Substitutions in a minibinder against an AlpA family regulator

The starting design was a helical minibinder of 94 residues that lay with its second and third helices against an AlpA family transcriptional regulator from Geobacteraceae.

Target sequence: MNSRNELPGDGYVRLHQIIGQREITEEQAAANRKAGRGPRVARPAITPLFPISRAGWYAGIKKGIYPPPVKLSERIAAWPVDSIRALLDRHA

Starting binder sequence: MEEAREVDDEELREALRELLPSIVRLVREMEGEPEDKEDMFMEIIMQYEKAKGVDIDPEKALRLFRIVRRIVEELKKRGVGAEEAIEILKEVLQ

The predicted pose of the binder on its target:
């Protein structure tokens, strides 16, 4: 099942809301917990707004092509919606 | 206008060897999804790049990080402590 990924009106988004993410079912999460590796919590698939790899995203940040993150906390990086909207508009 | 030169594979391994205490702590202690840890690793790499004046290819860095992460996870499962894991990984990254 494929959910459409839509930007909020303002605020921030996480990287998986930009480049998408693959589904992890509860069955897979349980297997991963038993194995001691991999995603430990079930999560839905998210259709990418900008379908590139994580490495490609960071390469673009370094080149100044994509906006840098803002730290919402020590361990949470996010991107302002306005920055992502501007990026998408340039490629429309 | 000054651009840093991209490091070669040996320089990348040296960078990761220097960062092992941070990487091992990240992998062992941070709760969250593997992708969150990859994002924090990339922040560590970008700080290293700025401090050293170098350019590290994100794809090569993430590929190597994923290997290191798997090793750290396995060592933790076997009861190996963080300091011993760092020493083992220094040898792996020779």
């Amino acid at each position: 099942m494929n959910s459409r990924n839509e930007l909020p009106g303002d605020g921030y988004v996480r990287l998986h809301q930009i480049i998408g993410q693959r589904e992890i079912t509860e069955e897979q999460a349980a297997a991963n917990r038993k194995a001691g590796r991999g995603p430990r919590v079930a999560r839905p698939a998210i259709t990418p707004l900008f379908p590139i790899s994580r490495a490609g995203w960071y390469a673009g940040i370094k080149k100044g092509i994509y906006p840098p993150p803002v730290k919402l906390s020590e361990r949470i990086a996010a991107w302002p919606v306005d920055s992502i909207r501007a990026l998408l508009d340039r490629h429309a | 206008m000054e651009e840093a030169r991209e490091v070669d594979d040996e320089e990348l391994r040296e960078a990761l060897r220097e960062l092992l205490p941070s990487i091992v702590r990240l992998v062992r202690e941070m709760e969250g999804e593997p992708e969150d840890k990859e994002d924090m690793f990339m922040e560590i790499i970008m700080q290293y790049e700025k401090a050293k004046g170098v350019d590290i290819d994100p794809e090569k860095a993430l590929r190597l990080f994923r290997i290191v992460r798997r090793i750290v996870e396995e060592l933790k499962k076997r009861g190996v402590g963080a300091e011993e894991a760092i020493e083992i990984l220094k040898e792996v990254l020779q």

All structures and binding outcomes described here were predictions, with no affinity measurements behind them.

Helix 2 of the binder presented acidic side chains to a basic surface: E35 paired with target R43, D36 with R14, E38 and D39 with R54, E43 with K71, and E49 with K62. Binder D39, M42, M46 and P58 gathered around target Y58, while helix 3 ran past target A55 toward A35 and R37. This design was the first reference. Each candidate was made from the current reference, the best design so far, and replaced it only if predicted to bind better.

The first candidate combined M42K and E49A. Binder M42 had rested against target Y58, and E49 had formed a salt bridge with target K62. The result was a large predicted loss. The binder could no longer be placed reliably on the target. A new charge beside the aromatic ring and the removal of an ion pair were both plausible causes.

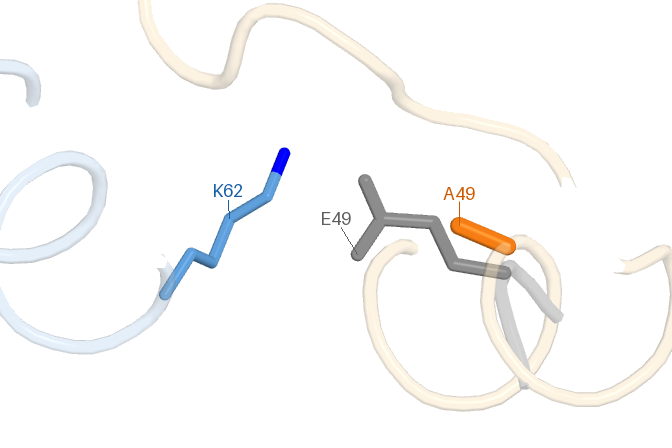
E49A near target K62, with the candidate laid onto the reference pose, the old side chain in gray, the new one in orange and the target in blue. Only one of the repeated predictions is pictured each time, with dashes for its possible hydrogen bonds; only those that persist from model to model count as bonds in the text.

The next candidate carried M30L and K77M. Binder M30, in a loop, had touched target R75, and K77 in helix 3 had hydrogen-bonded to the backbone of target A35. The pair gave a predicted gain and became the reference. L30 kept the contact with R75, while M77 lay against A35 and G36. Removing a positive charge near an arginine-rich loop may have helped, although neither substitution was tested alone.

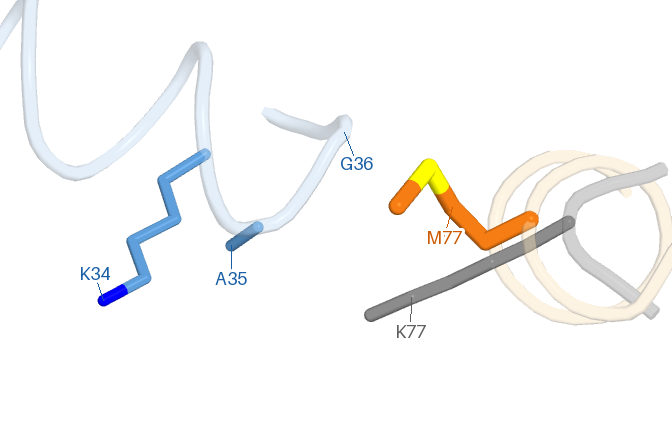
K77M beside target K34, A35 and G36.

E33S and I56L changed two binder loops. E33 had hydrogen-bonded to the backbone of target R40, and I56 had made a backbone hydrogen bond with target K62. A large predicted loss followed. L56 preserved its bond, but S33 only grazed target R43, and contacts with target R54 and A55 thinned. Serine was probably too short to reach R40, though the leucine may also have contributed.

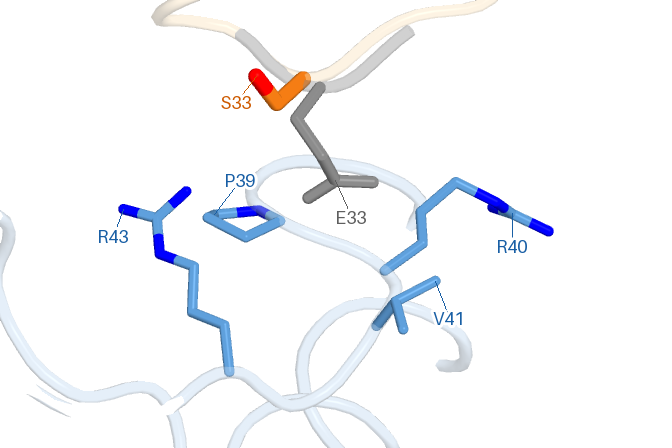
E33S with target P39, R40, V41 and R43.

In helix 3, L62W was paired with R70Q. Binder L62 had lain against target R54 and A55, while R70 had sat near the like charge of target R37. This candidate showed a large predicted loss. W62 kept both neighbors and reached Y58, Q70 brushed A35 and G36, and binder E73 gained a salt bridge with target R40. However, binder P58 left Y58 and P34 left target P39, suggesting that the bulky indole had shifted the binder.

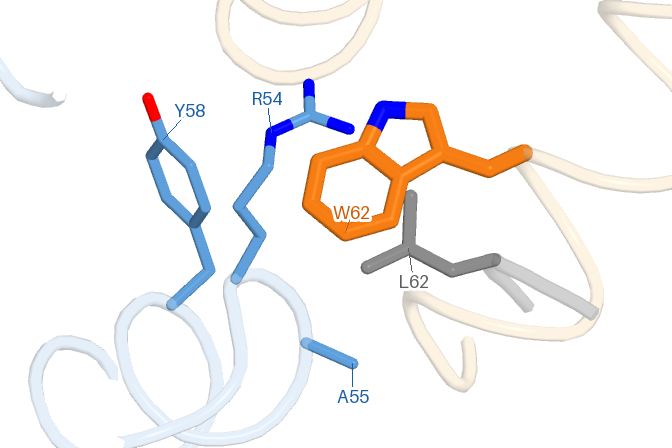
L62W against target R54, A55 and Y58.

M42Y put an aromatic ring in place of the helix 2 methionine that touched target Y58. The predicted loss was large. Y42 contacted both Y58 and A55, but binder P58 lost Y58, and L62 lost target R54 and A55. The rigid ring apparently made room for itself at the expense of helix 3.

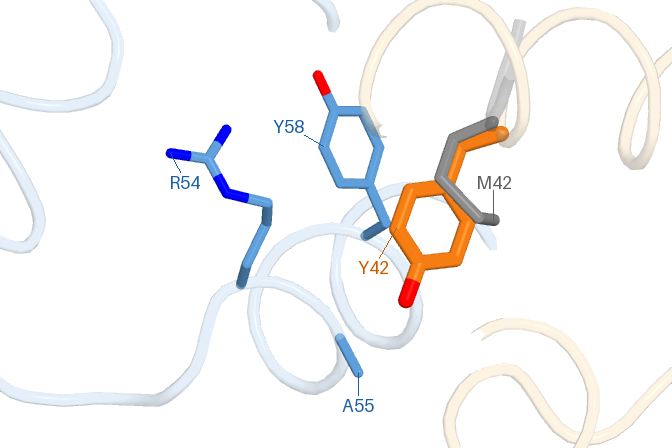
M42Y among target R54, A55 and Y58.

D39L replaced a helix 2 aspartate that had formed a salt bridge with target R54 and both touched and hydrogen-bonded to target Y58. It brought a large predicted loss, and no dependable binding arrangement emerged. Leucine has a similar branched shape but can make neither polar interaction, so the carboxylate was probably an anchor.

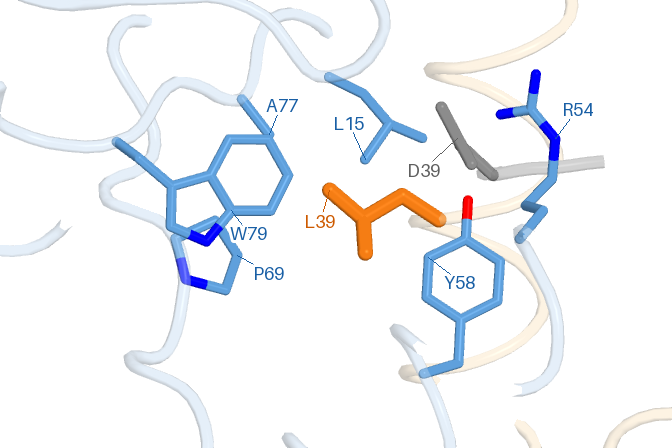
D39L with target L15, R54, Y58, P69, A77 and W79.

At the start of helix 2, P34M replaced a proline that had nestled against target G38 and P39. The outcome was a large predicted loss. M34 found no lasting partner, binder E33 lost its hydrogen bond to target R40, and binder E73 and M77 parted from target R37 and A35, respectively. The compact proline may have helped seat the binder along this whole stretch.

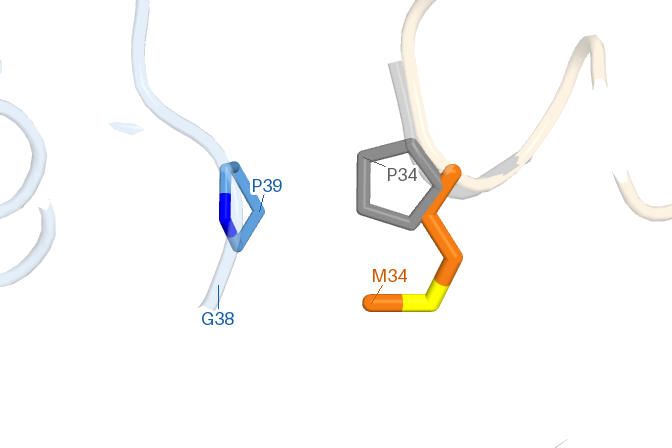
P34M beside target G38 and P39.

R25Y altered a helix 1 position that had no consistent contact with the target. It produced a predicted gain and was carried forward with L30 and M77. The tyrosine also stayed clear of the target, so the contacts did not explain the result. An effect on the binder's own fold, or less positive charge facing a basic partner, was possible.

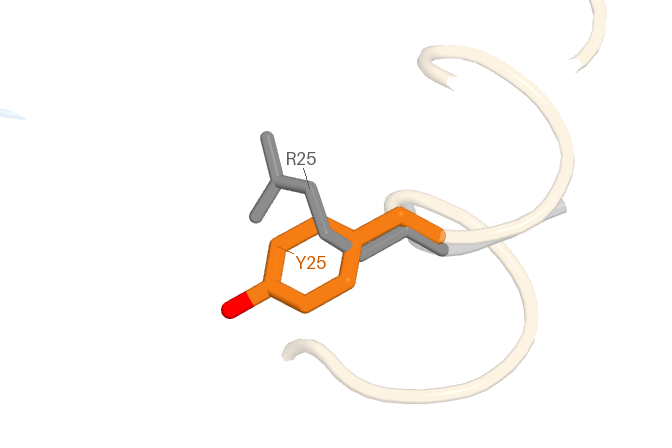
R25Y on the binder, with no target residue near enough to be drawn.

E33D and E73D each shortened a glutamate by one carbon. Binder E33 had touched target P39 and V41 while bonding to the R40 backbone, and E73 in helix 3 had leaned on target R37. Together they caused a large predicted loss. D33 only skimmed R40, and D73 only skimmed G36 and R37, although binder R70 now rested on R37. Because charge was conserved, lost reach was the likely reason.

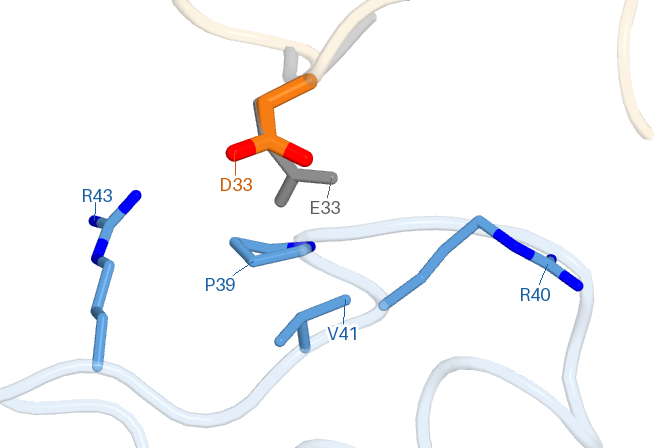
E33D near target P39, R40, V41 and R43.

D39E lengthened the binder aspartate that linked target R54 and Y58. The substitution led to a large predicted loss. E39 turned to a salt bridge with target R14 and a contact with L15, abandoning both original partners. Taken with D39L, this suggested that the site needed a negative charge at the particular distance aspartate provides.

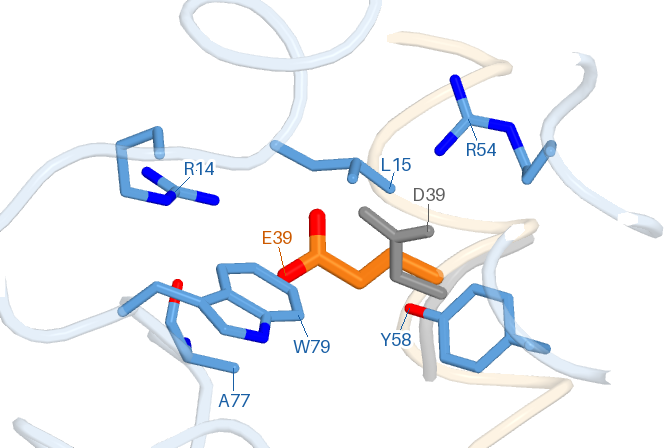
D39E among target R14, L15, R54, Y58, A77 and W79.

E35T changed a helix 2 residue that had paired with target R43 and lain against R54. A predicted loss resulted. Threonine retained the R54 contact but could not form the salt bridge, whose absence probably accounted for the difference.

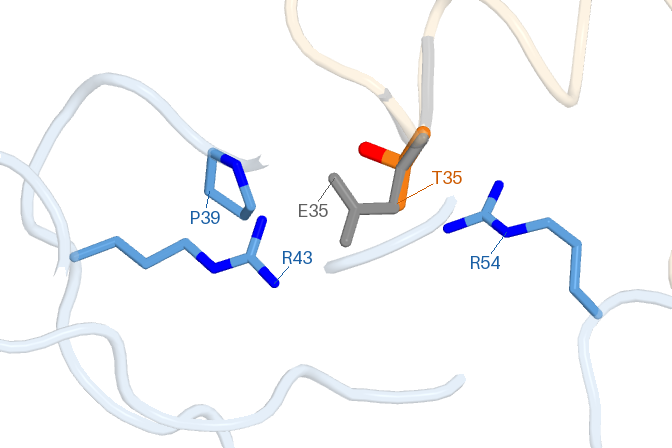
E35T with target P39, R43 and R54.

Farther along helix 2, E43I replaced a glutamate that had rested on target K71 and formed a salt bridge with it. This candidate gave a predicted gain and became the reference. I43 fitted against target P69, K71 and A77, and new contacts joined binder L30 to target E74, D39 to L15, and M40 to K71. Proline, alanine and the hydrocarbon stem of a lysine offer a largely nonpolar surface, and covering it was apparently worth more than the ion pair.

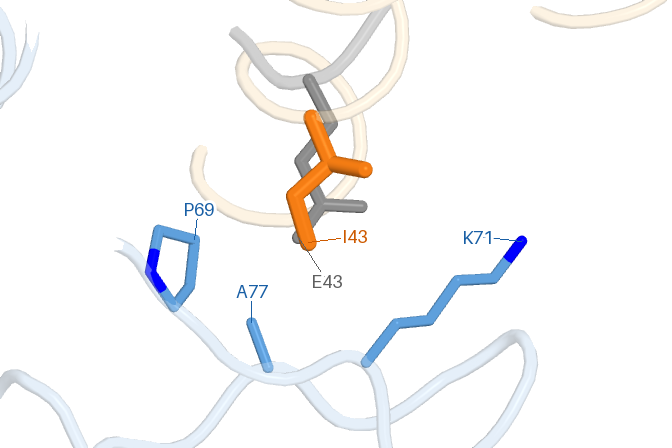
E43I against target P69, K71 and A77.

I43Q then placed a polar amide where the isoleucine had met target P69, K71 and A77. There was a large predicted loss. Q43 made only glancing contact with K71 and A77, and the neighboring contacts that had arrived with isoleucine disappeared. This supported the inference that nonpolar packing, more than removal of the negative charge, had produced the earlier gain.

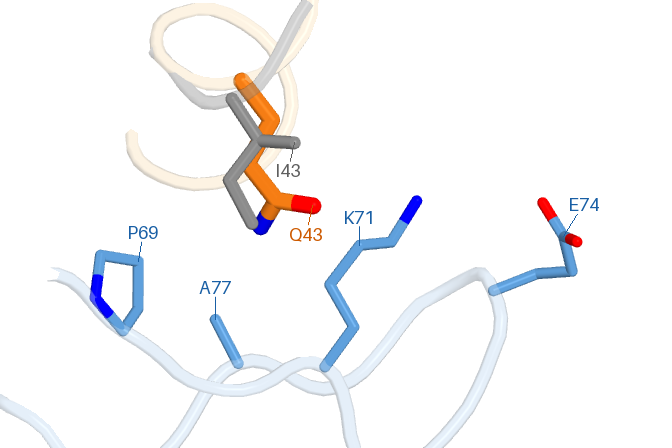
I43Q beside target P69, K71, E74 and A77.

M42E introduced an acid in place of the methionine lying against target Y58. It incurred a large predicted loss. E42 still touched the ring, but binder D39 lost target L15, I43 lost A77, and M77 lost G36. Partly burying a charge was probably costly. With the lysine and tyrosine candidates, the result pointed to a preference for a flexible, nonpolar side chain here.

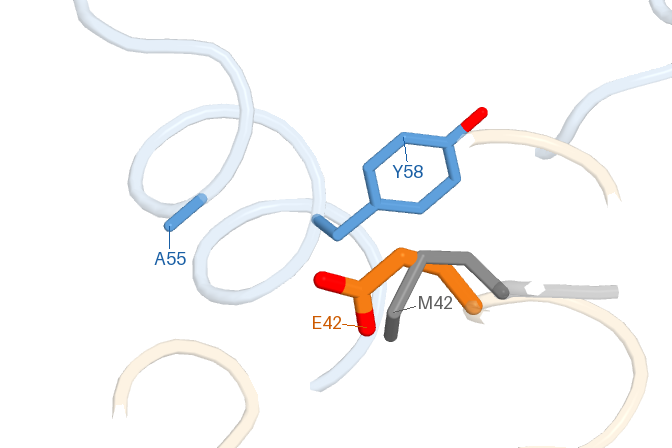
M42E next to target A55 and Y58.

I43T and P58A reduced two side chains at once. Binder I43 had covered target P69, K71 and A77, and P58 in helix 3 had touched target A55, Y58, A59 and K62. The combination registered a predicted loss. T43 scarcely reached its neighbors, A58 kept only A55, and binder E33 slipped off target P39. Thinner packing at either site could have been responsible.

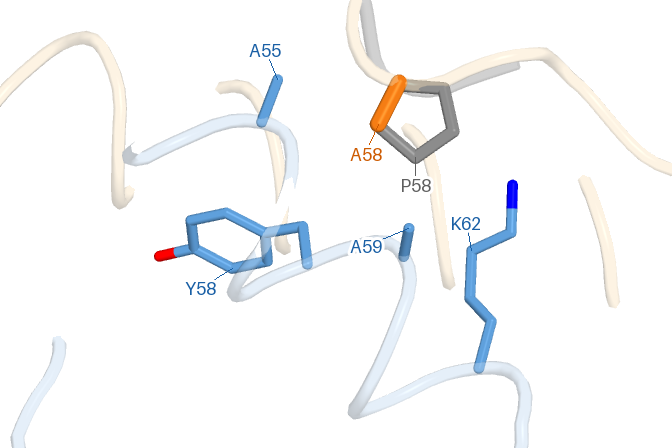
P58A with target A55, Y58, A59 and K62.

E33D and P34E changed adjacent binder residues. E33 had extended along target P39, R40 and V41, bonding to the R40 backbone, and P34 had met target G38 and P39. The outcome was a predicted loss. D33 switched to a salt bridge with target R43, while E34 kept the proline's partners. Binder E35 gained a salt bridge with target R54, but M40 lost target A77. The added ion pairs seemingly did not repay the lost hold on the loop.

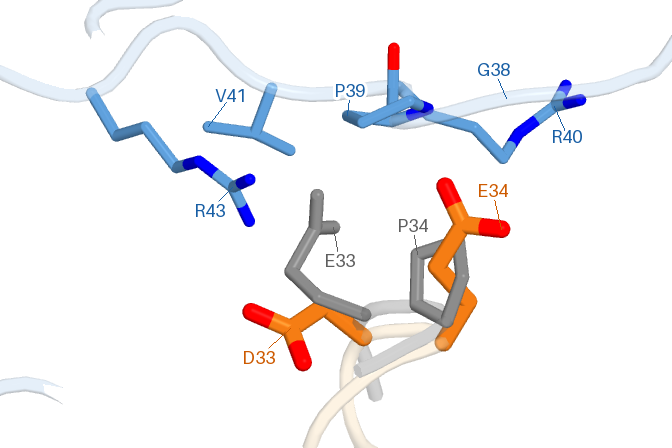
E33D and P34E along target G38, P39, R40, V41 and R43.

Another candidate joined E33Y with R70P. Binder E33 had held the target loop from P39 to V41, and R70 had stood close to target R37. The predicted loss was large. Y33 touched P39 and R43 without the backbone hydrogen bond, and P70 had no stable target contact. Binder P34 also lost target G38, and E73 lost R37. A proline within helix 3 could have distorted it, compounding a poor fit of the tyrosine.

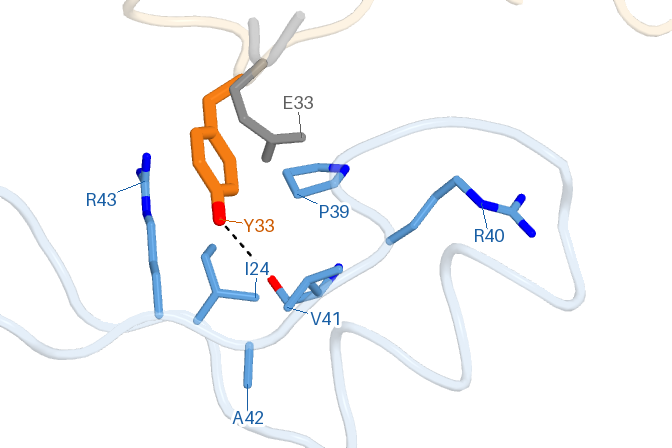
E33Y near target I24 and the loop from P39 to R43.

E33W, made alone, replaced the same glutamate with its loop contacts and its bond to target R40. It resulted in a large predicted loss. W33 lay against target V41 and R43, but the hydrogen bond was gone, binder P34 separated from target G38 and P39, and E73 left R37. The large ring probably pushed the loop and the binder apart.

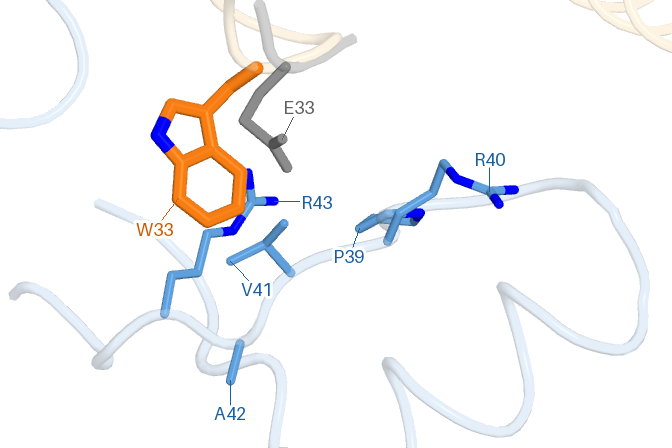
E33W beside target P39, R40, V41, A42 and R43.

E33D was also combined with L62Q. Binder E33 had bonded to the target loop at R40, and L62 had rested on target R54 and A55. A large predicted loss ensued. D33 again paired with target R43, and Q62 kept only A55. Binder M40 and I43 both lost target A77, and M46 lost P69. A shorter acid and a polar replacement for leucine may together have loosened the seating of helix 2.

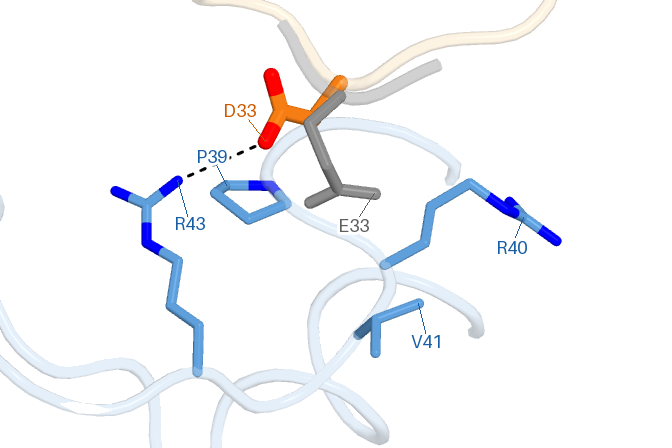
E33D with target P39, R40, V41 and R43.

The best design overall carried M30L, K77M, R25Y and E43I, which together amounted to a large predicted gain over the start, with a confidently modelled interface.

Final binder sequence: MEEAREVDDEELREALRELLPSIVYLVRELEGEPEDKEDMFMIIIMQYEKAKGVDIDPEKALRLFRIVRRIVEELKMRGVGAEEAIEILKEVLQ

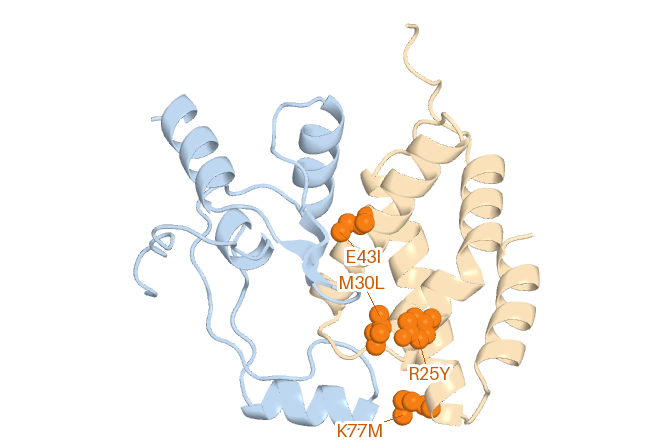
The whole final complex, with the target in pale blue, the binder in pale orange and the side chains that differ from the start as orange spheres.

The predictions favored a binder that met this basic target with accurately placed acids beside a nonpolar center. Binder position 39 called for aspartate, linking target R54 and Y58, and position 35 did better with a glutamate paired to target R43. At position 33, only glutamate was seen to bond to the target R40 backbone, although every replacement except tryptophan came with a second substitution. Binder P34 supported it by fitting against target G38 and P39.

Among nonpolar residues, the clearest preferences were for a flexible methionine at binder position 42, against target Y58, and an isoleucine at 43, over target P69, K71 and A77. Binder P58 and L62 completed the packing on the target helix, with L30 and M77 at the edges, though the evidence for these came only from paired substitutions. Y25 was favored without touching the target. The changes to avoid, by these predictions, were aromatic bulk at binder positions 33 and 42 and possibly 62, charge at 42, polar side chains at 43, and changes in the length of the acids at 39 and probably 33, even with their charge preserved.